Interviewer: The target is a bacterial DUF4258 domain-containing protein, and the binder is a nanobody. Both chains are numbered sequentially.

Target sequence: MREVPNQIISLVKDHQVLFSAKARHQLDTGIFDSDDLIHSVLYGQVVKKERDEERAFHYKYTIIGPARSGITIYSCGKIVNLLEKAYFIITFHETR

Starting nanobody: EVQLVESGGGLVQAGGSLRLSCVASGITDPSYSMAWYRQPPGNERDWVATILKDFTFYADSVKGRFTVSRDNAKNTLYLQMNSLEPEDTATYYCWDAGSKIWGQGTLVTVSS

Folding the sequences together gives this model.
Amino acid sequence: MREVPNQIISLVKDHQVLFSAKARHQLDTGIFDSDDLIHSVLYGQVVKKERDEERAFHYKYTIIGPARSGITIYSCGKIVNLLEKAYFIITFHETR
Amino acid sequence: EVQLVESGGGLVQAGGSLRLSCVASGITDPSYSMAWYRQPPGNERDWVATILKDFTFYADSVKGRFTVSRDNAKNTLYLQMNSLEPEDTATYYCWDAGSKIWGQGTLVTVSS
Repeated sequence: MREVPNQIISLVKDHQVLFSAKARHQLDTGIFDSDDLIHSVLYGQVVKKERDEERAFHYKYTIIGPARSGITIYSCGKIVNLLEKAYFIITFHETR
Repeated sequence: EVQLVESGGGLVQAGGSLRLSCVASGITDPSYSMAWYRQPPGNERDWVATILKDFTFYADSVKGRFTVSRDNAKNTLYLQMNSLEPEDTATYYCWDAGSKIWGQGTLVTVSS
């Protein structure tokens, strides 16, 4: 178990977060709001770190953490640098 | 139906310790998390700590001072509270994510 990198925490606290089309669709259903997902990253733990196949020396992070609502969430995300640096959430789902 | 009963609250001086227990009346599903919340007098209920299997998570205000643990054989959730501060004064609630049931609460009062 590993702490979430400080760079990710800073990006999330500064609201520099992007969502994939799949993640946005899940949020749009209203079952989870973005605050629950954000909370799960901020107070979560890294359970997997894997090389990003699209970018050398970059990583994707699988994070488990608590939503404010009391459930726990798995998410997968990576740091991207488009117009500005952001944490890009690729997928997420409730843990069991 | 699962019911949760908290105990172990009381009056304690700042710097002291308490151990809270939350006993489930039925079997809780160990694949779901359990959590502690607290409600200070006149305020909203705040998240304190969560446990899921071997993962534990803590709010910043309690990290390093509080320890959450779970005994699945006894259907009991624990919160060990050390180095208590007056700001920890609250009613503490147990939450089971599997059944979505809250406990009744146990009052902790920390005096200076």

Designer: The structures and binding outcomes here all come from a structure prediction model; none is a laboratory measurement.

Interviewer: The first step is Phe55→Ser, in the second binding loop, CDR2. What does the phenylalanine do there?

Designer: Its ring rests against the target's Met1, Val47 and Ile64, a greasy patch. With serine, the design is predicted to bind far more weakly, so the starting design remains the current lead. The model finds no placement it trusts, which leaves no new contacts to read. Serine is small and polar, so it probably cannot fill the space against those side chains.

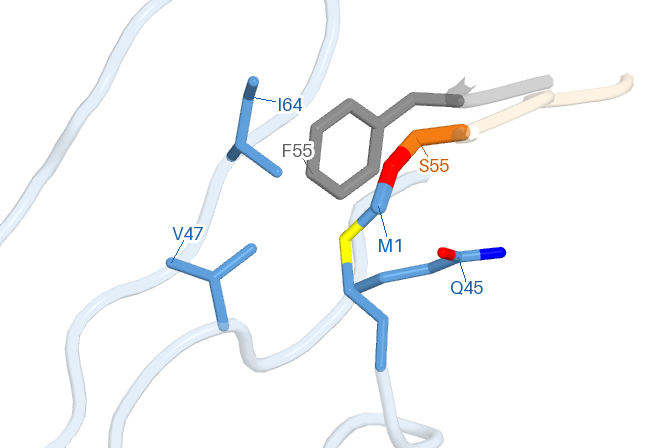
Phe55→Ser in close-up, with the old side chain gray, the new one orange, and the target's Met1, Gln45, Val47 and Ile64 blue. Here and below, any dashes link polar atoms that lie close in one sampled model; only those that persist from model to model count as bonds in the text.

Interviewer: Next is Leu52→Pro, also in CDR2. What is at stake?

Designer: One contact: Leu52 lies against the target's Thr72. The proline version is expected to be a far weaker binder, and the current lead stays. Again the pose is too uncertain to interpret. Proline stiffens the backbone, which may not suit this loop as it stands, though the contacts cannot confirm that.

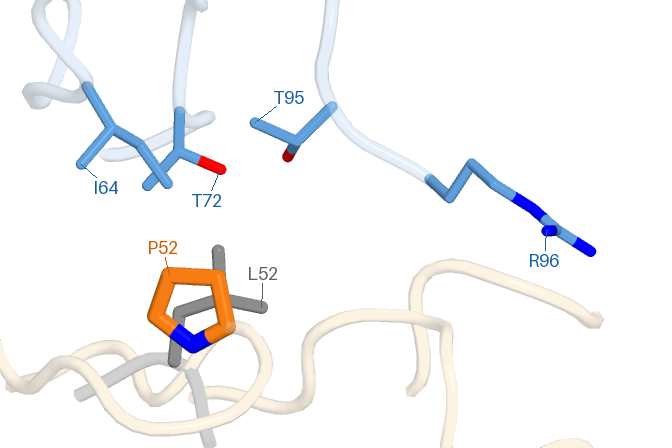
Leu52→Pro, drawn with the target's Ile64, Thr72, Thr95 and Arg96.

Interviewer: The following step is Phe57→Arg, at the far end of the same loop.

Designer: Phe57 has the broadest contact in CDR2, covering the target's Gly44, Gln45, Ile64, Gly65 and Pro66. Predicted binding is greatly reduced with arginine, so nothing is carried forward. No reliable placement emerges. A likely reason is that a charged side chain is a poor replacement for an aromatic ring on a mostly nonpolar surface.

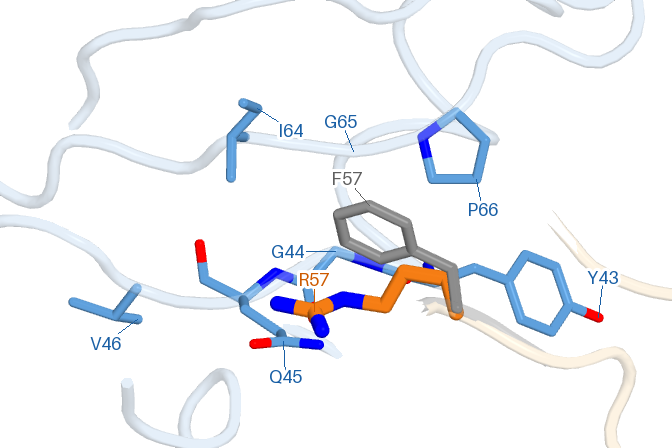
Phe57→Arg laid onto the earlier design's pose, with the target's Tyr43, Gly44, Gln45, Val46, Ile64, Gly65 and Pro66.

Interviewer: Now to the third loop, CDR3, for Ala97→Asn. Does the alanine do much?

Designer: Very little; it only grazes the target's Gly70. With asparagine, the design is predicted to bind more tightly, and it becomes the current lead. Asn97 makes light contact with the target's Gly70, Ile71, Thr72, Thr95 and Arg96. Elsewhere, the binder's Asp29 gains a salt bridge with the target's Arg96 and Ser31 a hydrogen bond to it, while Tyr32 loses its own. Phe55 and Phe57 both lose touch with Ile64. The larger, polar asparagine probably helps by reaching more of this edge.

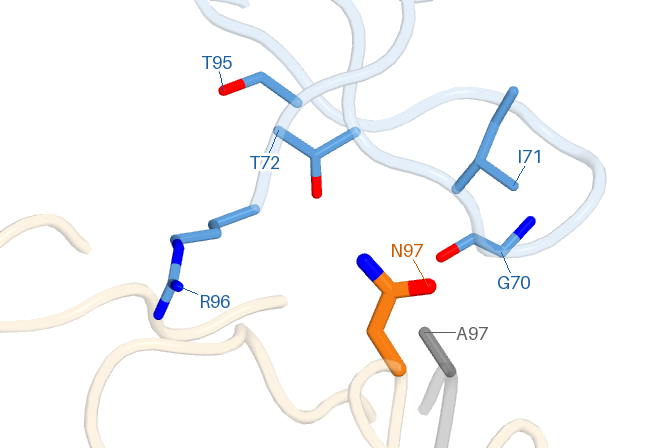
Ala97→Asn beside the target's Gly70, Ile71, Thr72, Thr95 and Arg96.

Interviewer: The next step makes two swaps at once: Asp29→Glu + Phe57→Trp. One is in CDR1, the other in CDR2.

Designer: In the current lead, Asp29 forms the salt bridge with the target's Arg96, and Phe57 covers Gly44, Gln45 and Pro66. Together the swaps are predicted to weaken binding severely, so the current lead is kept. Glu29 has no steady contact, even though it keeps the negative charge. Trp57 shifts to the target's Ile64, Gly65, Pro66 and Thr72, leaving Gly44 and Gln45. Tryptophan's extra bulk may force that shift, but the pair cannot show which swap does the harm.

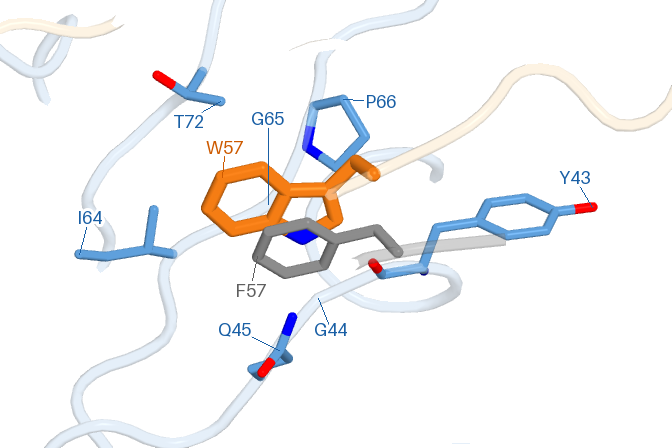
Phe57→Trp from the paired step, with the target's Tyr43, Gly44, Gln45, Ile64, Gly65, Pro66 and Thr72.

Interviewer: Another pair follows, all in CDR2: Leu52→Val + Phe57→Gly.

Designer: Leu52 now just brushes the target's Ile64, Thr72 and Arg96, while Phe57 still covers Gly44, Gln45 and Pro66. The double variant is expected to be a far weaker binder, and the current lead holds. Neither new residue can be placed with confidence. Glycine has no side chain to replace the ring, which plausibly matters, but valine's share remains unknown.

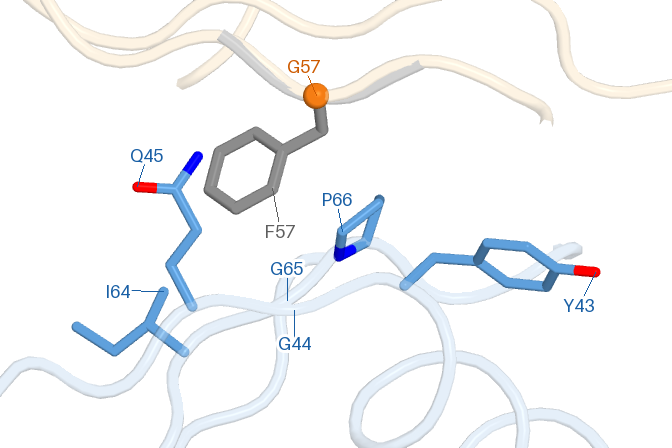
Phe57→Gly from the paired step, laid onto the earlier design's pose, with the target's Tyr43, Gly44, Gln45, Ile64, Gly65 and Pro66.

Interviewer: Leu52→Pro comes round again, this time with Asn97 in place. Does the new background matter?

Designer: The leucine it replaces has only those faint touches on the target's Ile64, Thr72 and Arg96. Predicted binding is reduced, though less drastically than when the same swap is made in the starting design. The current lead stays. This time there is a readable pose: Pro52 sits against Ile64, and Phe55 and Phe57 regain contact with it. Against that, Ser31 no longer packs on Arg96, and Thr50 no longer packs on Pro66. The losses may outweigh the gains, but the contacts do not settle it.

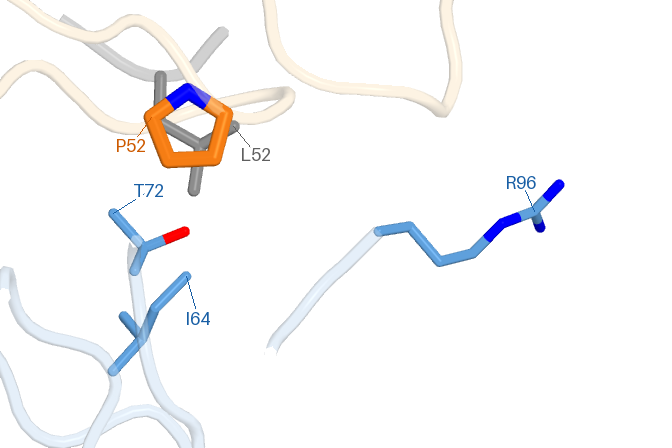
Leu52→Pro in the Asn97 background, with the target's Ile64, Thr72 and Arg96.

Interviewer: Phe55→Arg is next. What does Phe55 touch at this point?

Designer: Only the target's Met1. Even so, the arginine version is predicted to bind far more weakly, so the phenylalanine remains in the current lead. The model offers no dependable pose. Arginine is long enough to reach across, so its charge is the more likely problem beside a nonpolar patch.

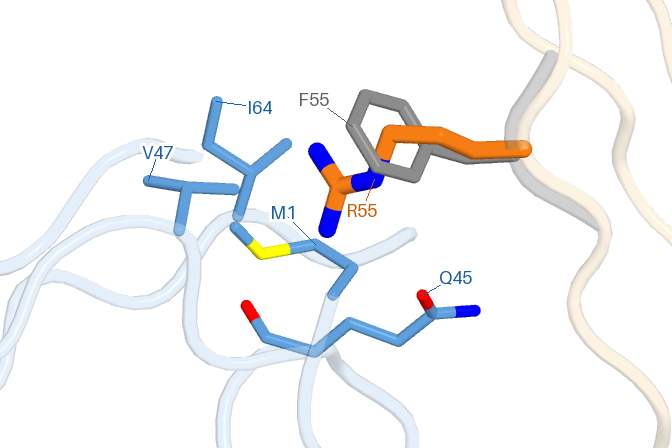
Phe55→Arg laid onto the earlier design's pose, with the target's Met1, Gln45, Val47 and Ile64.

Interviewer: Then two neighbouring CDR2 swaps together: Leu52→Pro + Lys53→Gly.

Designer: Leu52 has its light touches on the target's Ile64, Thr72 and Arg96, and Lys53 has no steady contact. The pair is expected to be a stronger binder and becomes the current lead. Pro52 now packs on both Ile64 and Thr72. Tyr32 regains its hydrogen bond to Arg96, and Trp47 reaches Ser69, although Ser33 loses its hydrogen bond to Thr72. Gly53 touches nothing, yet Pro52 without it is predicted to do worse in this same background. Glycine's flexibility may let the loop accommodate the rigid proline. Gly53 alone is untested.

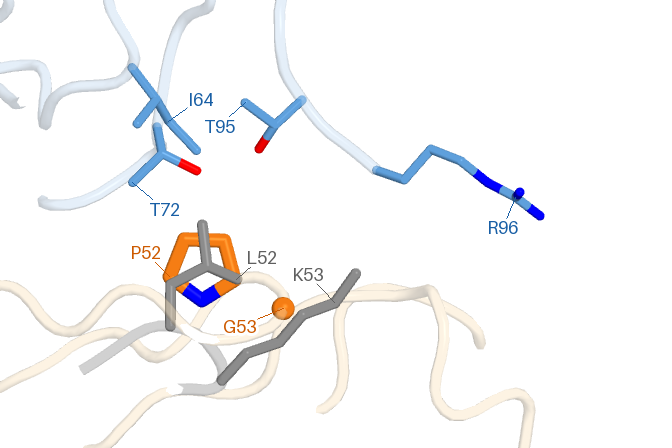
Leu52→Pro + Lys53→Gly, with the target's Ile64, Thr72, Thr95 and Arg96.

Interviewer: The next step is Thr50→Gly, at the start of CDR2.

Designer: Thr50 hydrogen-bonds to the backbone of the target's Gly70 and packs on Thr72. Predicted binding is greatly reduced without it, and the current lead is unchanged. Gly50 makes no steady contact. The simplest reading is that glycine has no side chain with which to replace either interaction.

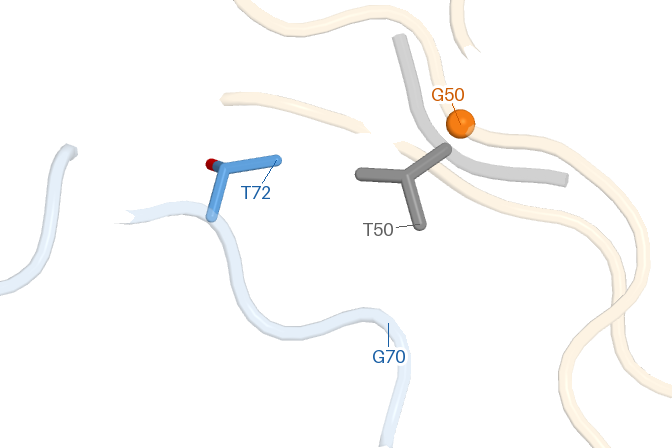
Thr50→Gly beside the target's Gly70 and Thr72.

Interviewer: Back in CDR1, Asp29→Tyr. That removes a charge.

Designer: Yes, the one in the salt bridge with the target's Arg96. Predicted binding is essentially unchanged, so the swap is not carried forward. Tyr29 finds no steady contact, and Ser31 and Tyr32 lose their hydrogen bonds to Arg96. In exchange, Tyr32 packs on the target's Tyr74 and Thr95 and hydrogen-bonds to Tyr74. Those new contacts may offset the lost ones.

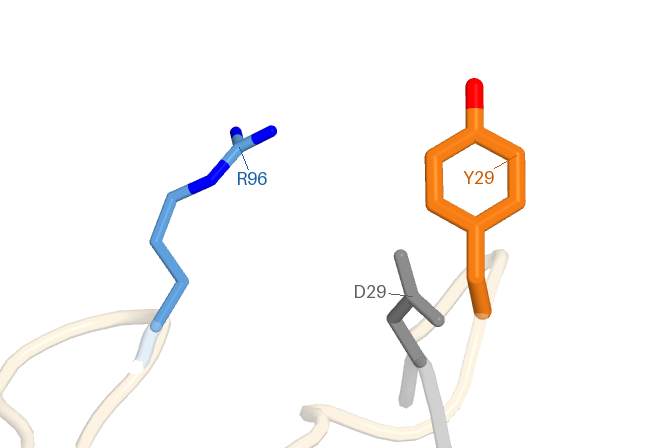
Asp29→Tyr, with the target's Arg96.

Interviewer: A pair spanning two loops follows: Tyr32→Trp + Phe55→Gln.

Designer: Tyr32 packs on and hydrogen-bonds to the target's Arg96. Phe55 now covers Gln45, Val47 and Ile64. The double variant is predicted to bind far more weakly, leaving the current lead as it is. No trustworthy pose is available for either residue. Glutamine's polarity is a poor match for Val47 and Ile64, a plausible factor, but tryptophan's contribution cannot be separated out.

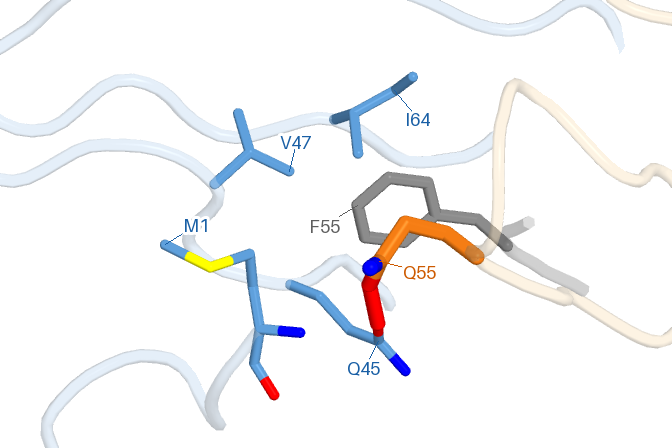
Phe55→Gln from the paired step, with the target's Met1, Gln45, Val47 and Ile64.

Interviewer: What about Asp54→Phe, right beside Phe55?

Designer: Asp54 has no steady contact with the target. The phenylalanine version is nevertheless expected to be a far weaker binder, and the current lead keeps its aspartate. The new side chain cannot be placed confidently, and the contacts do not explain the size of the drop.

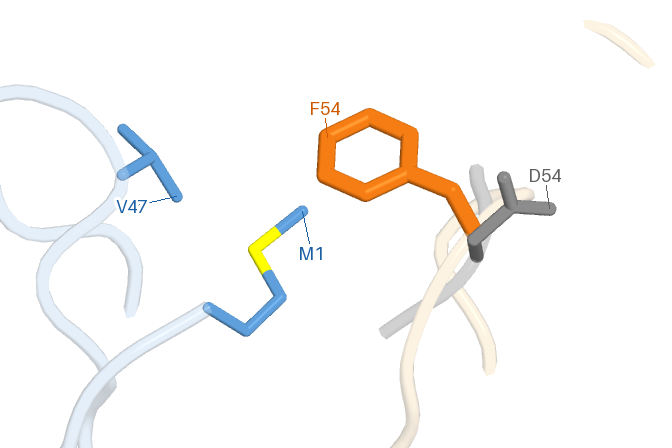
Asp54→Phe, with the target's Met1 and Val47.

Interviewer: Asn97→Ala undoes an earlier swap, now that the background has changed. How does it fare?

Designer: Asn97 lightly touches the target's Glu94, Thr95 and Arg96. Returning to alanine is predicted to weaken binding, so asparagine stays in the current lead. Ala97 has no steady contact, probably because it is too short to reach.

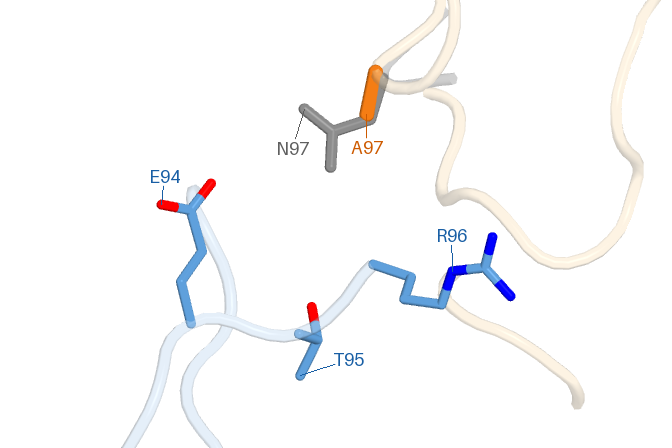
Asn97→Ala beside the target's Glu94, Thr95 and Arg96.

Interviewer: Ser33→Arg puts a long, charged side chain in CDR1.

Designer: Ser33 makes two hydrogen bonds to the backbone of the target's Arg96, one from its own backbone and one from its side chain. With arginine, the design is predicted to bind more tightly and becomes the current lead. Arg33 keeps both types of bond and adds a salt bridge with the target's Glu94, along with hydrogen bonds to Thr95. Its positive charge suits the negative Glu94, the likeliest source of the gain.

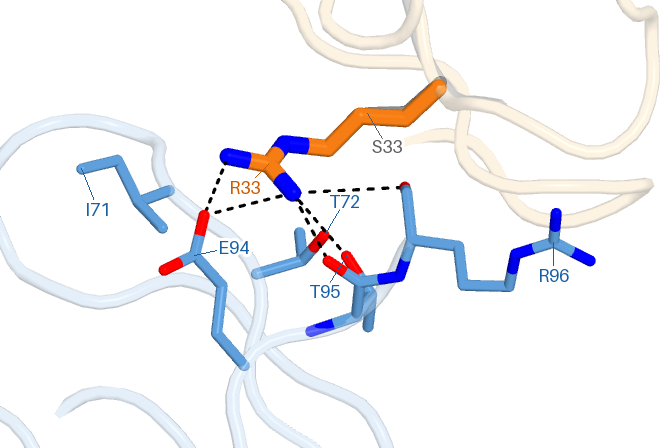
Ser33→Arg, with the target's Ile71, Thr72, Glu94, Thr95 and Arg96.

Interviewer: Does an arginine in CDR2 behave similarly? The step is Thr56→Arg.

Designer: Thr56 contributes a hydrogen bond from its backbone to the target's Gln45; its side chain has no listed contact. Predicted binding is about the same after the swap, so threonine stays. Arg56 merely skims Gln45, and the Asp29 salt bridge with Arg96 disappears as well. Despite those losses the prediction barely moves, and the contacts do not say why.

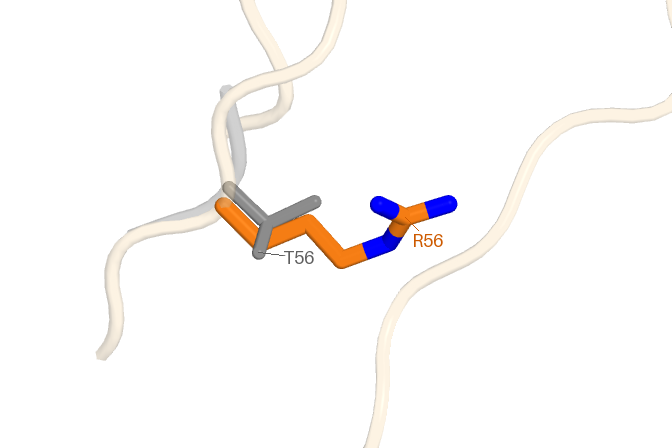
Thr56→Arg, with no target residue close enough to be drawn.

Interviewer: The next step pairs two CDR1 swaps, Asp29→Gly + Tyr32→Asp.

Designer: Asp29 holds the salt bridge with the target's Arg96, while Tyr32 packs on and hydrogen-bonds to the same residue. Together the swaps are expected to give a far weaker binder, and the current lead stands. Gly29 has no steady contact. Asp32 still packs on Arg96 but lacks the hydrogen bond, and Arg33 loses some of its contacts nearby. The shared weakening around Arg96 fits the drop, though neither swap can be blamed alone.

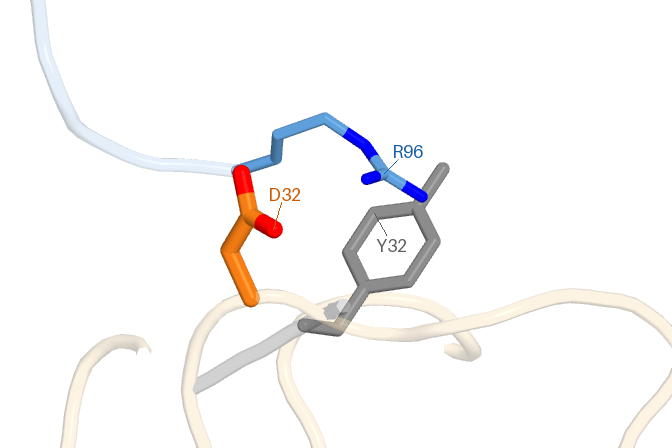
Tyr32→Asp from the paired step, with the target's Arg96.

Interviewer: Phe55→Gly is another swap at a familiar position.

Designer: Here Phe55 covers the target's Gln45, Val47 and Ile64. Predicted binding is greatly reduced with glycine, so the current lead keeps its ring. The pose is again unreliable. Removing the side chain probably leaves the nonpolar patch uncovered.

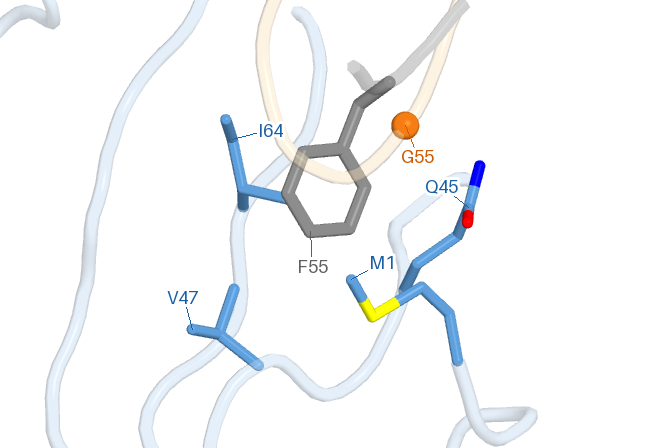
Phe55→Gly laid onto the earlier design's pose, with the target's Met1, Gln45, Val47 and Ile64.

Interviewer: And Phe57→Trp, this time by itself?

Designer: Phe57 now spans the target's Gly44, Gln45, Ile64, Gly65, Pro66 and Thr72. Tryptophan alone is predicted to bind far more weakly, and the current lead is retained. No confident placement is available. Since tryptophan is also aromatic, its larger size is the likelier difficulty.

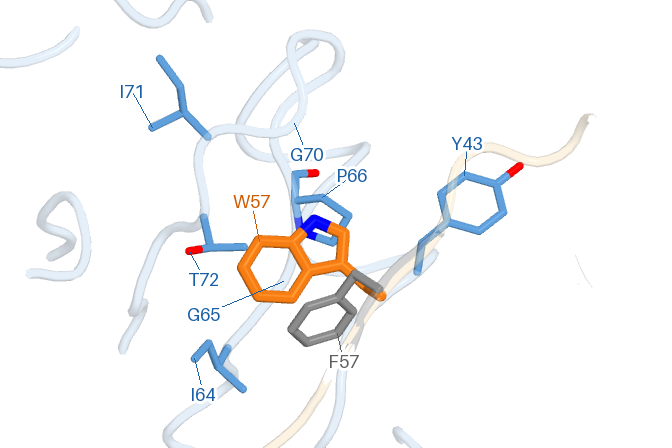
Phe57→Trp laid onto the earlier design's pose, with the target's Tyr43, Ile64, Gly65, Pro66, Gly70, Ile71 and Thr72.

Interviewer: Where does that leave the design?

Designer: The best overall carries Ser33→Arg, Leu52→Pro, Lys53→Gly and Ala97→Asn. It is predicted to bind far more tightly than the starting nanobody.

Final nanobody: EVQLVESGGGLVQAGGSLRLSCVASGITDPSYRMAWYRQPPGNERDWVATIPGDFTFYADSVKGRFTVSRDNAKNTLYLQMNSLEPEDTATYYCWDNGSKIWGQGTLVTVSS

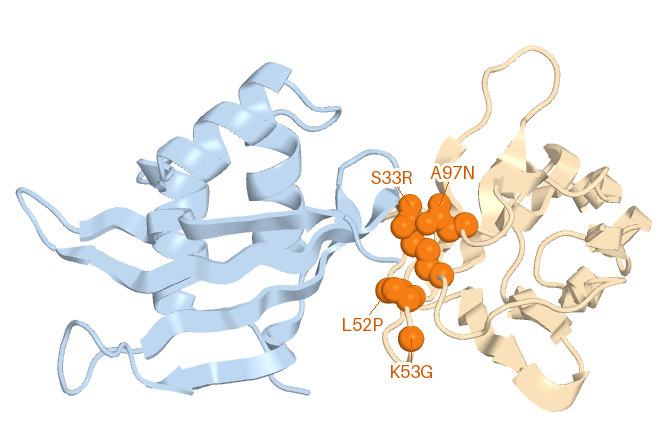
The whole final complex, with the target pale blue, the binder pale orange, and the side chains that differ from the start shown as orange spheres.

Interviewer: So what does this target want from a binder?

Designer: The predictions favor phenylalanine at binder positions 55 and 57, over the target's Val47, Ile64 and Pro66. At 55, serine, arginine and glycine each fail alone; at 57, arginine and even tryptophan do. Position 50 needs more than glycine, and threonine serves it well by reaching Gly70 and Thr72.

At the target's other edge, they favor arginine at 33 to pair with Glu94, and asparagine rather than alanine at 97. Tyr32 seems worth keeping near Arg96, but its replacements are only tested in pairs. Asp29 looks more negotiable, since tyrosine there costs little.

Proline at 52 is favored only alongside glycine at 53. Position 56 tolerates arginine, while phenylalanine at 54 is best avoided, even though the aspartate there touches nothing. The broad lesson is to match the nonpolar patch with rings of the right size, put positive charge by Glu94, and judge loop swaps in their context.